A binder for this site has to settle onto a surface crowded with charge. Glutamates cluster along one helix, lysine and arginines lie close by, and there is little exposed hydrophobic surface. Charged groups are comfortable in water, so covering them carries a cost that the new contacts must repay.

The target is a HEPN-like nuclease of the MAE_28990/MAE_18760 family from Hyphomicrobiales, possibly one domain of the full protein, and the binder is a nanobody. All structures and binding changes here are computational predictions, not experimental observations.

Target sequence: MDDLIQRIANDRVWRIREISALHKQCTTSSISDDTRATLRKAFIAMIYAHWEGFVKSSADYYLEFVAMQGMKMNEIHSSFLSLYFKNQILLGEKSNKNSVMIDFCDSLVSNSDKVIKITHKNVINTHDNLNSKVLVEILICLGLDTEAFETKHKFIDRSLVARRNNIAHGNYEKVDEEEMEEVKRTVIEIMETFRTLVENAATEKRFARPAGKPLAEAAA

Starting nanobody: QVQLVESGGGLVQAGGSLRLSCAASESLDDIIRVGWFRQAPGPEREFVATIFLETDFTYYRNSVKGRFTISRDNAKNTVYLQMNNMKPEDTAVYYCAALRATPSSRSRVYTYWGQGTQVTVSS

The two are predicted to dock like this:
């Protein structure tokens, strides 16, 4: 618990420091208006990179934290079961061999009371384009509340990601001071929202299956 | 095509208050931001305040911070400018303007303008 909270806090601190440093250069009076306008475009690209990086790091830390909880298959939330079985489900779907699906069913029945090993490496994927759809899939993957960002989808898609994509592709883009300030404030807010969501889920043990029947008992 | 209609202008004594309204003919769902601008007798229209409709973020000209408040009512497709503690230098024709979201970010200039409403602050 304390390790998860500290890792997220450490990741956030250096990102906020970089955002603040570039923002200061974007507002200084000692450079030309043209240079300042150019720096505001760089600011959009940089702050998007920190949004994507923070979500990825925080999601990876949470998944690793869940993996270390020693959860049994019948005790863990289904989002993490899906991660555990994803490769076998895909192999079963692509194979005509009955043995693949029989092995999967046997794992469900025989191993429900065993601690599962959740692979946390290379699981969280932002697709180098962390729009609202990708964000929602990450939230679902981690069993997190998808409504937490519902009012920010238009901002993420239109004002952050689409604008970063234009800048990254070398398209003409103009970013005024008002837009930069809105983006700065809002990205810091949604980073904090994601941090709070992960920390609350860890504290409230939302990675656990709701109180009730174990999977093995329900199947019997 | 969005049409913007300002109202609420008039004569007010220094220290008084007025509330301007900017009513849109259509839903504001595709509008990224609404701004208020003013033009005094003299050369230039100047920025006053902005509200970003995706985030409710507000931004103000320094000379009006703490005196003016921009807000919106989505149900009425209307943006407001509450002007308190008014000064003679606030005398101007006030315009609202809207920026629509487009597939291209290259056209991020205000595309719709109201016809303006006169505000006069007497000393």
């Amino acid at each position: 618990m304390d390790d998860l909270i500290q890792r997220i806090a450490n990741d956030r601190v250096w990102r906020i420091r970089e955002i603040s440093a570039l923002h200061k250069q974007c507002t200084t009076s000692s450079i030309s208006d043209d240079t300042r306008a150019t720096l505001r475009k760089a600011f959009i690209a940089m702050i998007y990179a920190h949004w994507e990086g923070f979500v990825k790091s925080s999601a990876d830390y949470y998944l690793e934290f869940v993996a270390m909880q020693g959860m049994k298959m019948n005790e863990i939330h289904s989002s993490f079961l899906s991660l555990y079985f994803k490769n076998q489900i895909l192999l079963g779907e692509k194979s005509n061999k009955n043995s693949v699906m029989i092995d999967f069913c046997d794992s469900l029945v025989s191993n429900s009371d065993k601690v599962i090993k959740i692979t946390h490496k290379n699981v969280i994927n932002t697709h180098d384009n962390l729009n609202s759809k990708v964000l929602v899939e990450i939230l679902i993957c981690l069993g997190l509340d998808t409504e937490a960002f519902e009012t920010k989808h238009k901002f993420i898609d239109r004002s952050l990601v689409a604008r970063r994509n234009n800048i990254a592709h070398g398209n003409y883009e103009k970013v005024d001071e008002e837009e930069m300030e809105e983006v700065k404030r809002t990205v810091i807010e949604i980073m904090e929202t994601f941090r709070t969501l992960v920390e609350n889920a860890a504290t409230e043990k939302r990675f656990a299956r709701p109180a009730g029947k174990p999977l093995a008992e329900a199947a019997a | 095509q969005v049409q913007l209609v300002e109202s609420g202008g008039g004569l007010v004594q220094a220290g008084g208050s007025l509330r301007l309204s900017c009513a849109a003919s259509e839903s504001l769902d595709d509008i990224i931001r609404v701004g208020w601008f003013r033009q005094a007798p003299g050369p230039e229209r100047e920025f006053v305040a902005t509200i970003f409709l995706e985030t409710d973020f507000t931004y103000y000209r320094n000379s009006v911070k703490g005196r003016f408040t921009i807000s919106r009512d989505n149900a009425k497709n209307t943006v407001y400018l509450q002007m308190n503690n008014m000064k003679p230098e606030d005398t101007a024709v006030y315009y609202c303007a809207a920026l629509r979201a487009t597939p291209s970010s290259r056209s991020r200039v205000y595309t719709y303008w109201g016809q303006g409403t006169q505000v006069t602050v007497s000393s």

Numbering runs sequentially along each chain, without an antibody numbering scheme. Every residue named above position 150 is the target's, and all the others are the nanobody's. Each variant is built on, and compared with, the best design so far, called the baseline.

## Variant 1: Positions 57, 59 and 108

The mutations are Phe57 to Ser, Tyr59 to Asp and Arg108 to Asp. In CDR2, Phe57 rests on the target's Glu181, Glu182 and Arg185, while Tyr59 hydrogen-bonds to Glu177 and lies against Glu178. Arg108, in CDR3, forms a salt bridge with Glu179 but sits near the like-charged Arg163.

The variant is predicted to bind far more weakly, and no reliable pose emerges. Removing two rings while adding acids beside an acidic helix probably costs packing and creates repulsion.

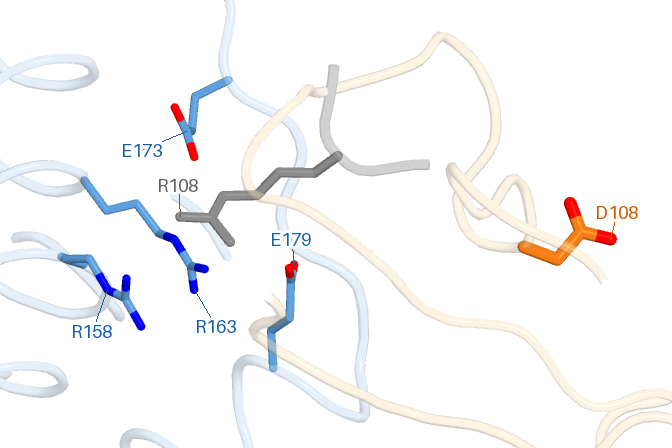
Arg108 to Asp laid onto the baseline pose near Arg163 and Glu179, with the old side chain gray, the new one orange and target residues blue. Each close-up shows one of several predicted models, with close polar atoms joined by dashes; the text follows the consensus of the predictions, so the two can differ.

## Variant 2: Two changes in CDR3

Here the mutations are Ser105 to Tyr and Arg108 to Asn. Ser105 hydrogen-bonds to the target's Asn166 and Glu173, and Arg108 pairs with Glu179.

Predicted binding is much worse, with no dependable placement. Tyrosine may be too bulky for the serine's spot, and asparagine cannot form a salt bridge.

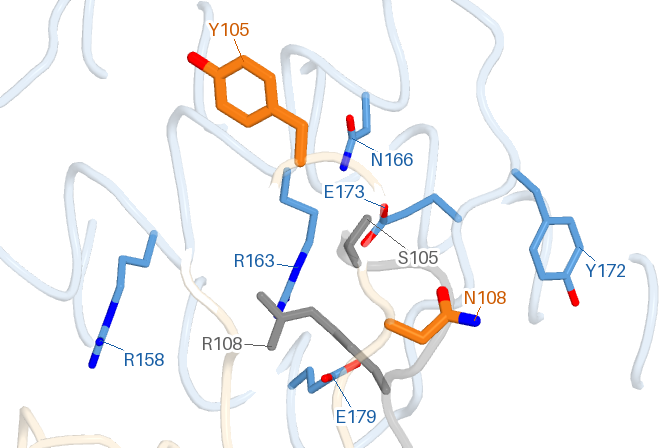
Ser105 to Tyr and Arg108 to Asn, overlaid on the baseline pose near Asn166, Glu173 and Glu179.

## Variant 3: Positions 30, 33 and 57

This variant takes Asp30 to Gly, Arg33 to Ile and Phe57 to Tyr. In CDR1, Asp30 only grazes the target's Arg158, while Arg33 forms salt bridges with Asp176 and Glu178. Phe57 covers Glu181, Glu182 and Arg185.

It is predicted to bind far worse, and its position is uncertain. Arg33 is the leading suspect, since isoleucine offers the acids no compensating charge.

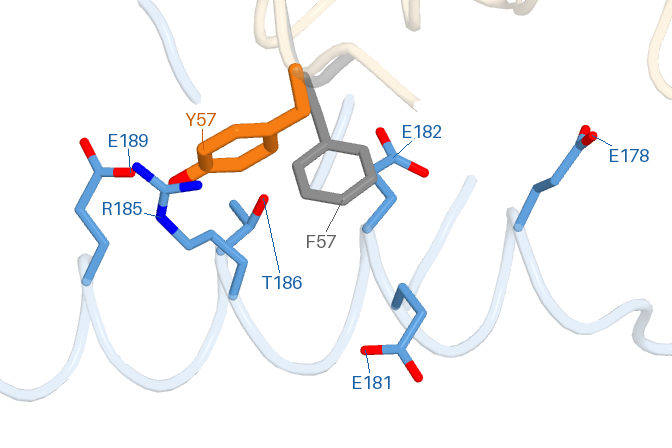
Phe57 to Tyr placed on the baseline pose beside Glu181, Glu182 and Arg185.

## Variant 4: Positions 29 and 105

Two modest mutations come together, Asp29 to Glu and Ser105 to Ala. The backbone of CDR1 at Asp29 is hydrogen-bonded with the target's Lys154, and Ser105 bonds to Asn166 and Glu173.

The nanobody is predicted to bind much more weakly, and its pose shifts. Glu29 makes a salt bridge with Lys154 in place of the backbone bond, while Ala105 merely rests on Glu173. The new ion pair apparently does not repay the lost hydrogen bonds.

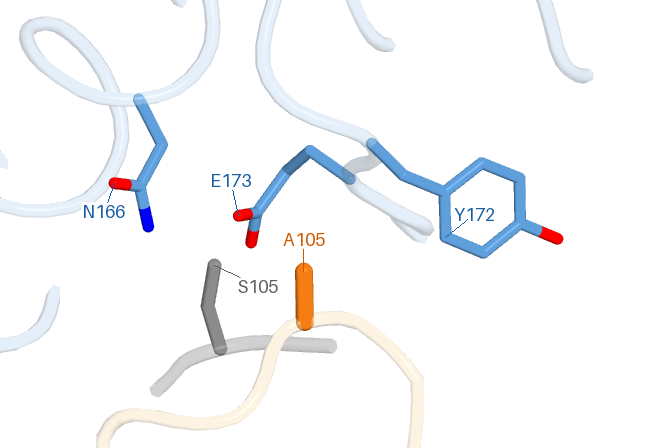
Ser105 to Ala, with Asn166, Tyr172 and Glu173.

## Variant 5: Three changes in CDR2

The mutations are Phe52 to Arg, Thr55 to Val and Phe57 to Val. Phe52 lies across the target's Glu178, Glu179 and Glu182, and Phe57 continues along that helix. Thr55 touches Phe155 and Thr186 and hydrogen-bonds to Glu182.

Binding is predicted to be far weaker, without a trustworthy pose. Arginine looks like a natural partner for glutamates, but their side chains also have methylene groups on which a ring can rest. Losing both rings and a hydroxyl may outweigh any attraction gained.

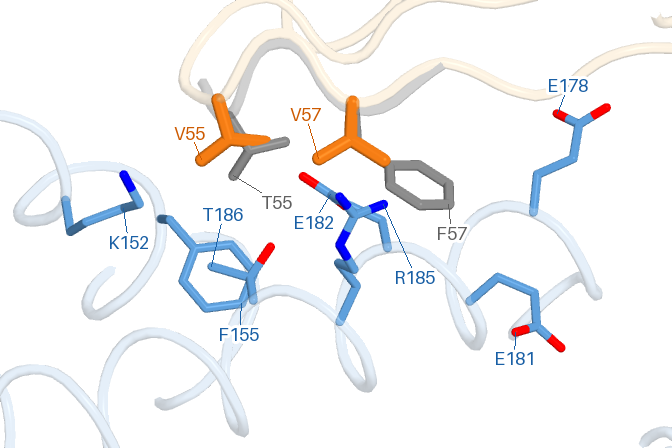
Thr55 to Val and Phe57 to Val on the baseline pose, near Phe155, Glu182 and Arg185.

## Variant 6: Positions 57 and 108

Next come Phe57 to Met and Arg108 to Lys. Phe57 contacts the target's Glu181, Glu182 and Arg185, and Arg108 sits near both Glu179 and Arg163.

This pair is predicted to bind worse. Met57 loses Glu181, while Lys108 keeps the Glu179 salt bridge and adds one to Glu173, still near Arg163. Framework residue Phe47 leaves Glu178, and Tyr59 loses its bond to Glu177, suggesting a looser fit along the helix.

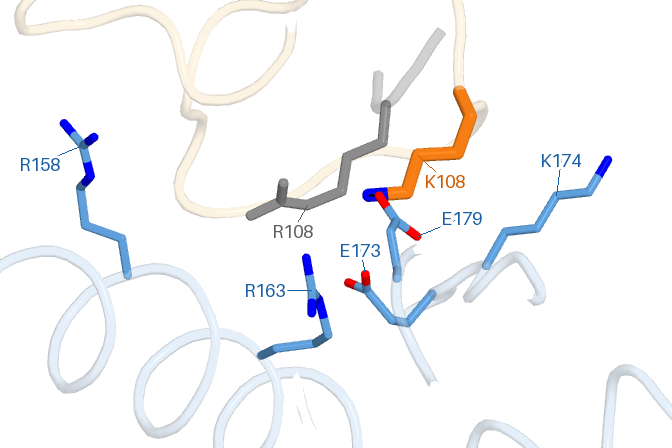
Arg108 to Lys, among Arg163, Glu173, Lys174 and Glu179.

## Variant 7: Positions 50, 57 and 105

The mutations are Thr50 to Tyr, Phe57 to Tyr and Ser105 to Leu. Thr50, in CDR2, hydrogen-bonds to the target's Glu178, Phe57 covers the Glu181 to Arg185 turn, and Ser105 bonds to Asn166 and Glu173.

The variant is predicted to bind more weakly. Tyr57 keeps phenylalanine's contacts, but Tyr50 only leans on Glu178 and Leu105 hardly reaches Glu173. Arg33 and Phe47 also lose hold of Glu178, so the larger residue at 50 may disturb its neighbors.

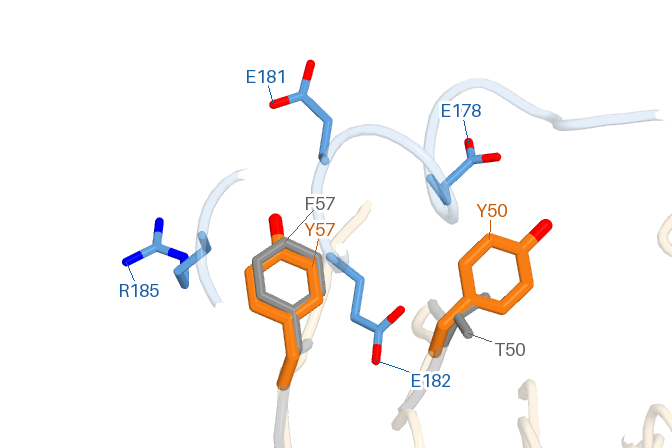
Thr50 to Tyr and Phe57 to Tyr, beside Glu178, Glu181, Glu182 and Arg185.

## Variant 8: Positions 32 and 54

This variant combines Ile32 to Tyr and Glu54 to Tyr. Ile32, in CDR1, has no lasting target contact. Glu54, in CDR2, touches Lys154 and Phe155, pairs with Arg158 and hydrogen-bonds to Ser159, but lies near the like-charged Glu182.

It is predicted to bind more tightly and becomes the baseline. Tyr32 rests on Glu179 and hydrogen-bonds to Arg163 and Glu182. Tyr54 lies against Lys154, Phe155 and Arg158, hydrogen-bonding to the last. Tyrosine plausibly suits this mixed surface because its neutral hydroxyl can partner either charge, though the two mutations' shares cannot be separated.

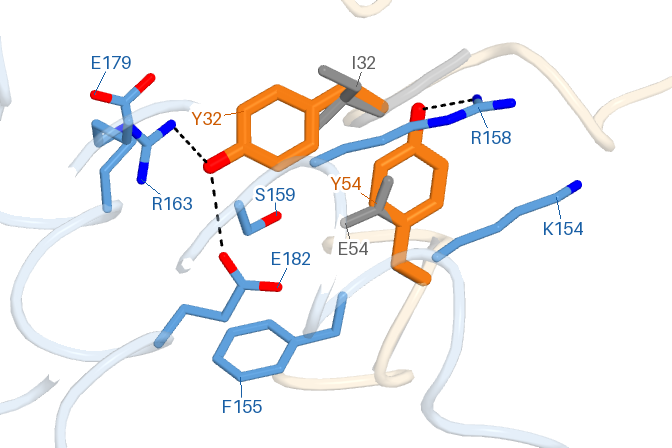
Ile32 to Tyr and Glu54 to Tyr, with Lys154, Phe155, Arg158, Arg163, Glu179 and Glu182.

## Variant 9: Positions 52 and 54

The mutations are Phe52 to Trp and Tyr54 to Arg. Phe52 spans the target's Glu178, Glu179 and Glu182, while Tyr54 covers Lys154, Phe155 and Arg158.

Much weaker binding is predicted, and the pose is unresolved. Arginine would bring positive charge up to Lys154 and Arg158, and tryptophan may not fit phenylalanine's space.

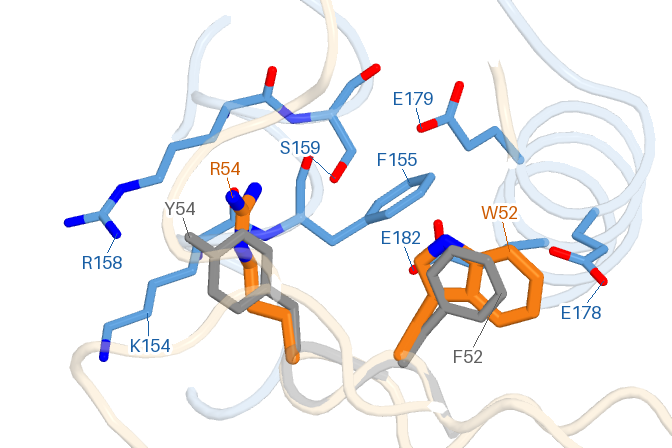
Phe52 to Trp and Tyr54 to Arg, laid onto the baseline pose near Lys154, Arg158, Glu178 and Glu182.

## Variant 10: Positions 32 and 109

Here the mutations are Tyr32 to Trp and Val109 to His. Tyr32 touches the target's Glu179 and bonds to Arg163 and Glu182. Val109, in CDR3, makes no consistent contact.

The variant is predicted to bind better, so both mutations carry forward. Trp32 keeps only the packing on Glu179, and His109 finds no regular partner. Arg33 loses a salt bridge to Glu179, and Arg108 a bond to the Lys174 backbone. These contacts do not explain the gain.

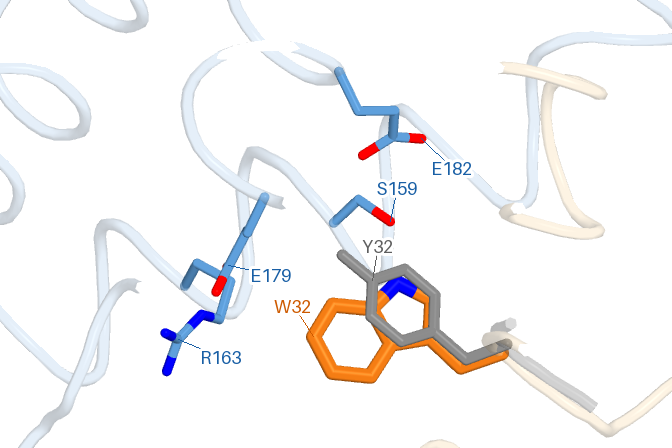
Tyr32 to Trp, near Arg163, Glu179 and Glu182.

## Variant 11: Positions 32 and 103

This variant pairs Trp32 to Tyr with Pro103 to Gly. Trp32 rests on the target's Glu179, and Pro103, in CDR3, has no stable contact.

It is predicted to bind about as well, and the baseline stands. Tyr32 regains its bond to Arg163, while Gly103 stays clear of the target. Arg33 recovers Glu179, but Asp30 loses a salt bridge to Arg158. Either ring seems acceptable at 32, although the glycine could mask a difference.

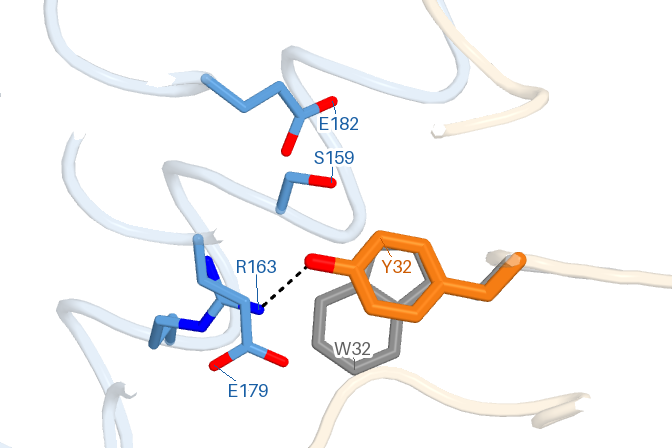
Trp32 to Tyr, shown with Ser159, Arg163 and Glu179.

## Variant 12: Positions 33, 105 and 108

The mutations are Arg33 to Tyr, Ser105 to Ala and Arg108 to Leu. Arg33 pairs with the target's Asp176 and Glu178. Ser105 now only brushes Arg163, Tyr172 and Glu173, and Arg108 lies against Arg163.

The nanobody is predicted to bind far worse, with no convincing pose. Since the two CDR3 residues contribute little obvious attraction here, the lost Arg33 salt bridges are the likeliest cause.

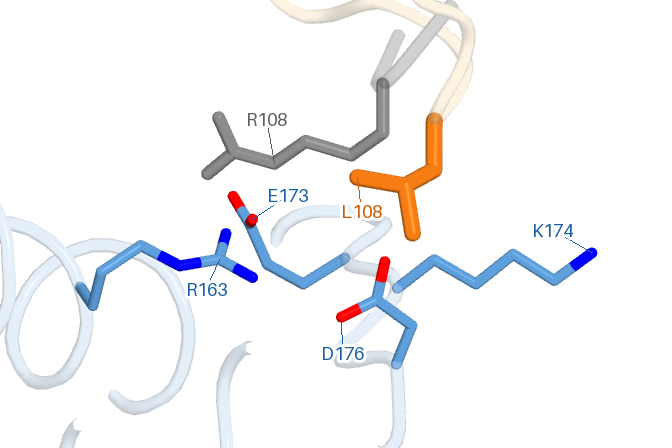
Arg108 to Leu overlaid on the baseline pose, near Arg163, Glu173 and Lys174.

## Variant 13: Positions 52 and 59

Next are Phe52 to Trp and Tyr59 to Ala. Phe52 lies on the target's Glu178, Glu179 and Glu182. Tyr59 hydrogen-bonds to Glu177 and also touches Glu178 and Glu181.

Predicted binding is far weaker, and the nanobody cannot be placed reliably. Alanine removes both a ring and a hydroxyl from the acidic helix. Tryptophan at 52 may contribute too, but it is never tested alone.

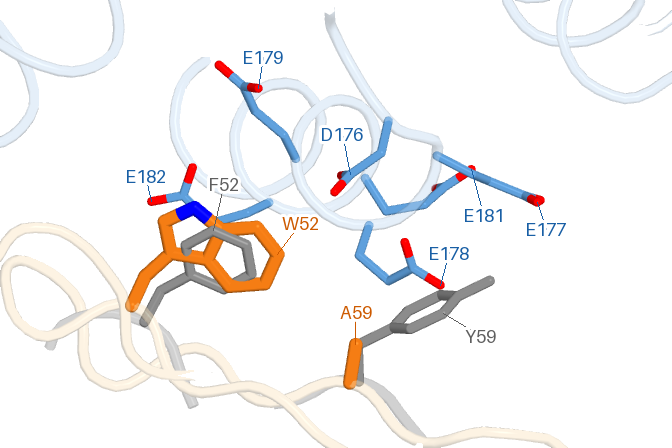
Phe52 to Trp and Tyr59 to Ala, beside Glu177, Glu178, Glu181 and Glu182.

## Variant 14: Positions 32, 99 and 108

This variant takes Trp32 to Tyr, Leu99 to Gln and Arg108 to Glu. Trp32 rests on the target's Glu179, Leu99 in CDR3 has no persistent contact, and Arg108 presses against Arg163.

It is predicted to bind more tightly and becomes the baseline. Tyr32 hydrogen-bonds to Arg163 and Glu179, Gln99 grazes Glu179, and Glu108 has no steady partner. Arg33 gains Glu179 and Thr102 meets Arg158, which Asp30 releases. Relieving repulsion with Arg163 may help, but the other variants that remove this charge fare badly alongside different mutations, so credit stays with the combination.

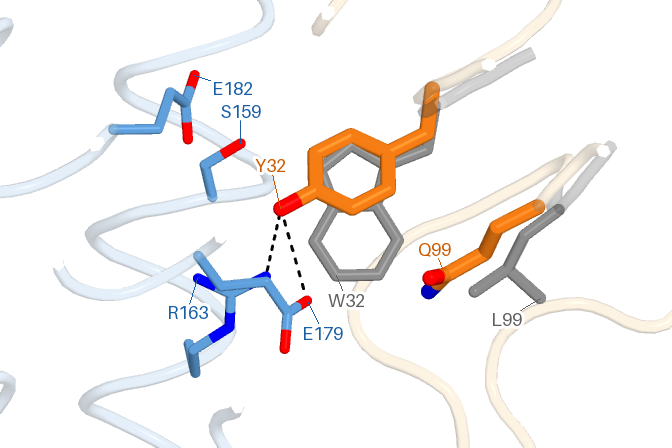
Trp32 to Tyr and Leu99 to Gln, with Arg163, Glu179 and Glu182.

## Variant 15: Positions 29 and 50

The mutations are Asp29 to Ser and Thr50 to Gln. Asp29 has its backbone hydrogen bond with the target's Lys154, and Thr50 now only skims Glu178.

The variant is predicted to bind much worse. Ser29 loses that bond, and Gln50 is no better engaged than threonine. Tyr32 trades its bond to Glu179 for one to Glu182, Phe47 leaves Glu178, and Tyr59 loses its bond to Glu177. Despite new packing by Thr55 and Ala101, the nanobody seems less well seated.

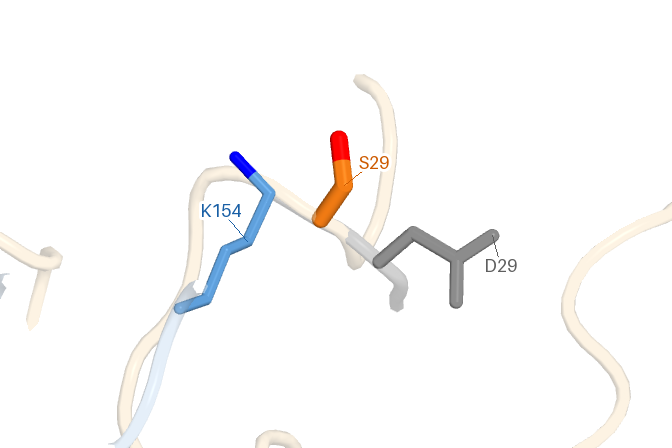
Asp29 to Ser, next to Lys154.

## Variant 16: Positions 33, 57 and 110

Here the mutations are Arg33 to Phe, Phe57 to His and Tyr110 to His. Arg33 pairs with the target's Asp176, Glu178 and Glu179. Phe57 covers Glu181, Glu182 and Arg185, and Tyr110, in CDR3, hydrogen-bonds to Glu178.

Binding is predicted to be far weaker, and no clear pose forms. Phenylalanine cannot balance the acidic cluster, and the shorter histidines may fail to reproduce the larger rings' contacts.

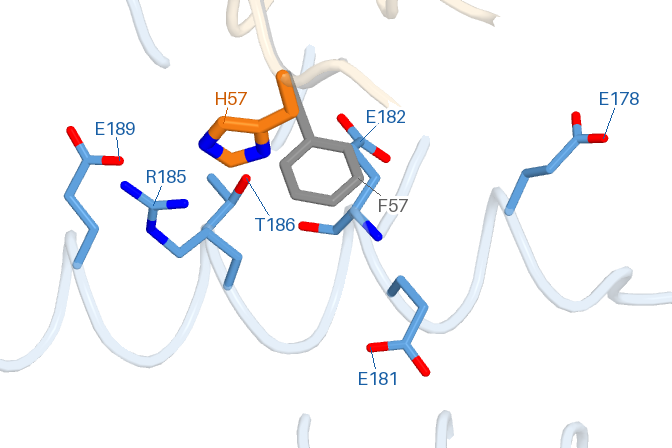
Phe57 to His placed on the baseline pose, near Glu181, Glu182 and Arg185.

## Variant 17: Positions 54 and 103

This variant combines Tyr54 to Met and Pro103 to Glu. Tyr54 covers the target's Lys154, Phe155 and Arg158, hydrogen-bonding to the arginine. Pro103 now sits against Ala162 and Arg163.

It is predicted to bind far more weakly. Met54 touches only Lys154, and Glu103 finds no lasting partner. Asp29 loses its bond to Lys154, and Thr102 lets go of Arg158 and Arg163. Losing the tyrosine ring and the proline's rigidity plausibly loosens this whole side of the interface.

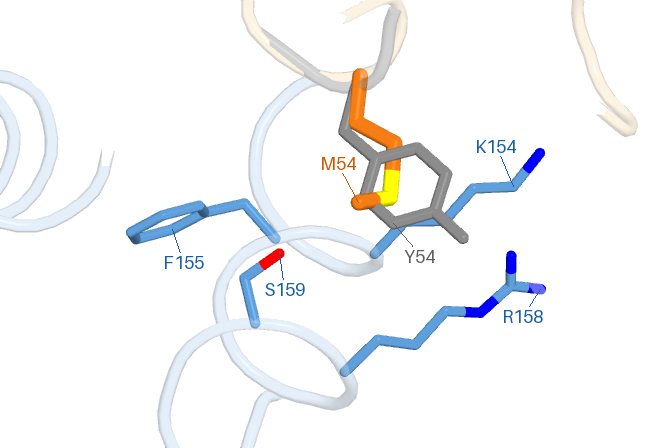
Tyr54 to Met, with Lys154, Phe155, Arg158 and Ser159.

## What this target asks of a binder

The best design is variant 14, which is predicted to bind far more tightly than the starting nanobody, in a confidently modelled pose. It carries Ile32 to Tyr, Glu54 to Tyr, Leu99 to Gln, Arg108 to Glu and Val109 to His.

Final nanobody: QVQLVESGGGLVQAGGSLRLSCAASESLDDIYRVGWFRQAPGPEREFVATIFLYTDFTYYRNSVKGRFTISRDNAKNTVYLQMNNMKPEDTAVYYCAAQRATPSSRSEHYTYWGQGTQVTVSS

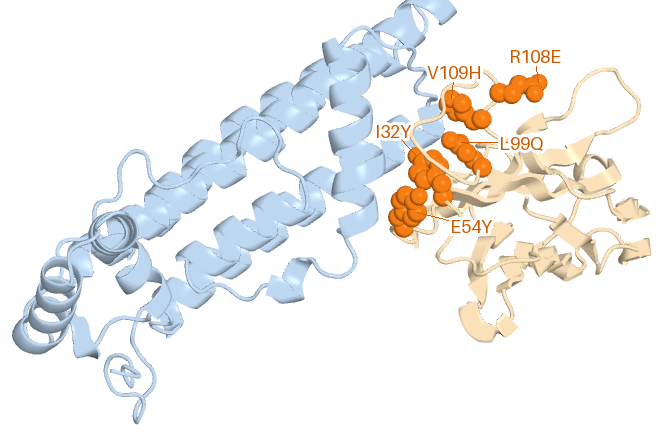
The whole final complex, with the target pale blue, the nanobody pale orange and the side chains that differ from the start as orange spheres.

On the target's acidic stretch, from Asp176 to Glu182, the predictions favor a well-placed positive charge surrounded by rings. The nanobody's Arg33 supplies the charge, Phe47, Phe52, Phe57 and Tyr59 supply packing, and the hydroxyls of Thr55, Tyr59 and Tyr110 bond to glutamates. In the final model, His109 also hydrogen-bonds to Asp176, Glu179 and the Lys174 backbone.

Toward the target's basic patch of Lys154, Arg158 and Arg163, they favor mostly neutral partners: tyrosine at 54, tyrosine or tryptophan at 32, and Thr102 and Pro103 close against the helix. Asp29 is worth keeping for its backbone bond to Lys154.

The predictions argue against removing the charge at 33, giving up the rings at 52, 54, 57 or 59, enlarging 50 or 52, and placing positive charge against the basic patch. Because every variant changes several residues, these are patterns across combinations. Overall, they favor preserving ring packing and hydrogen bonds over simply adding opposite charges.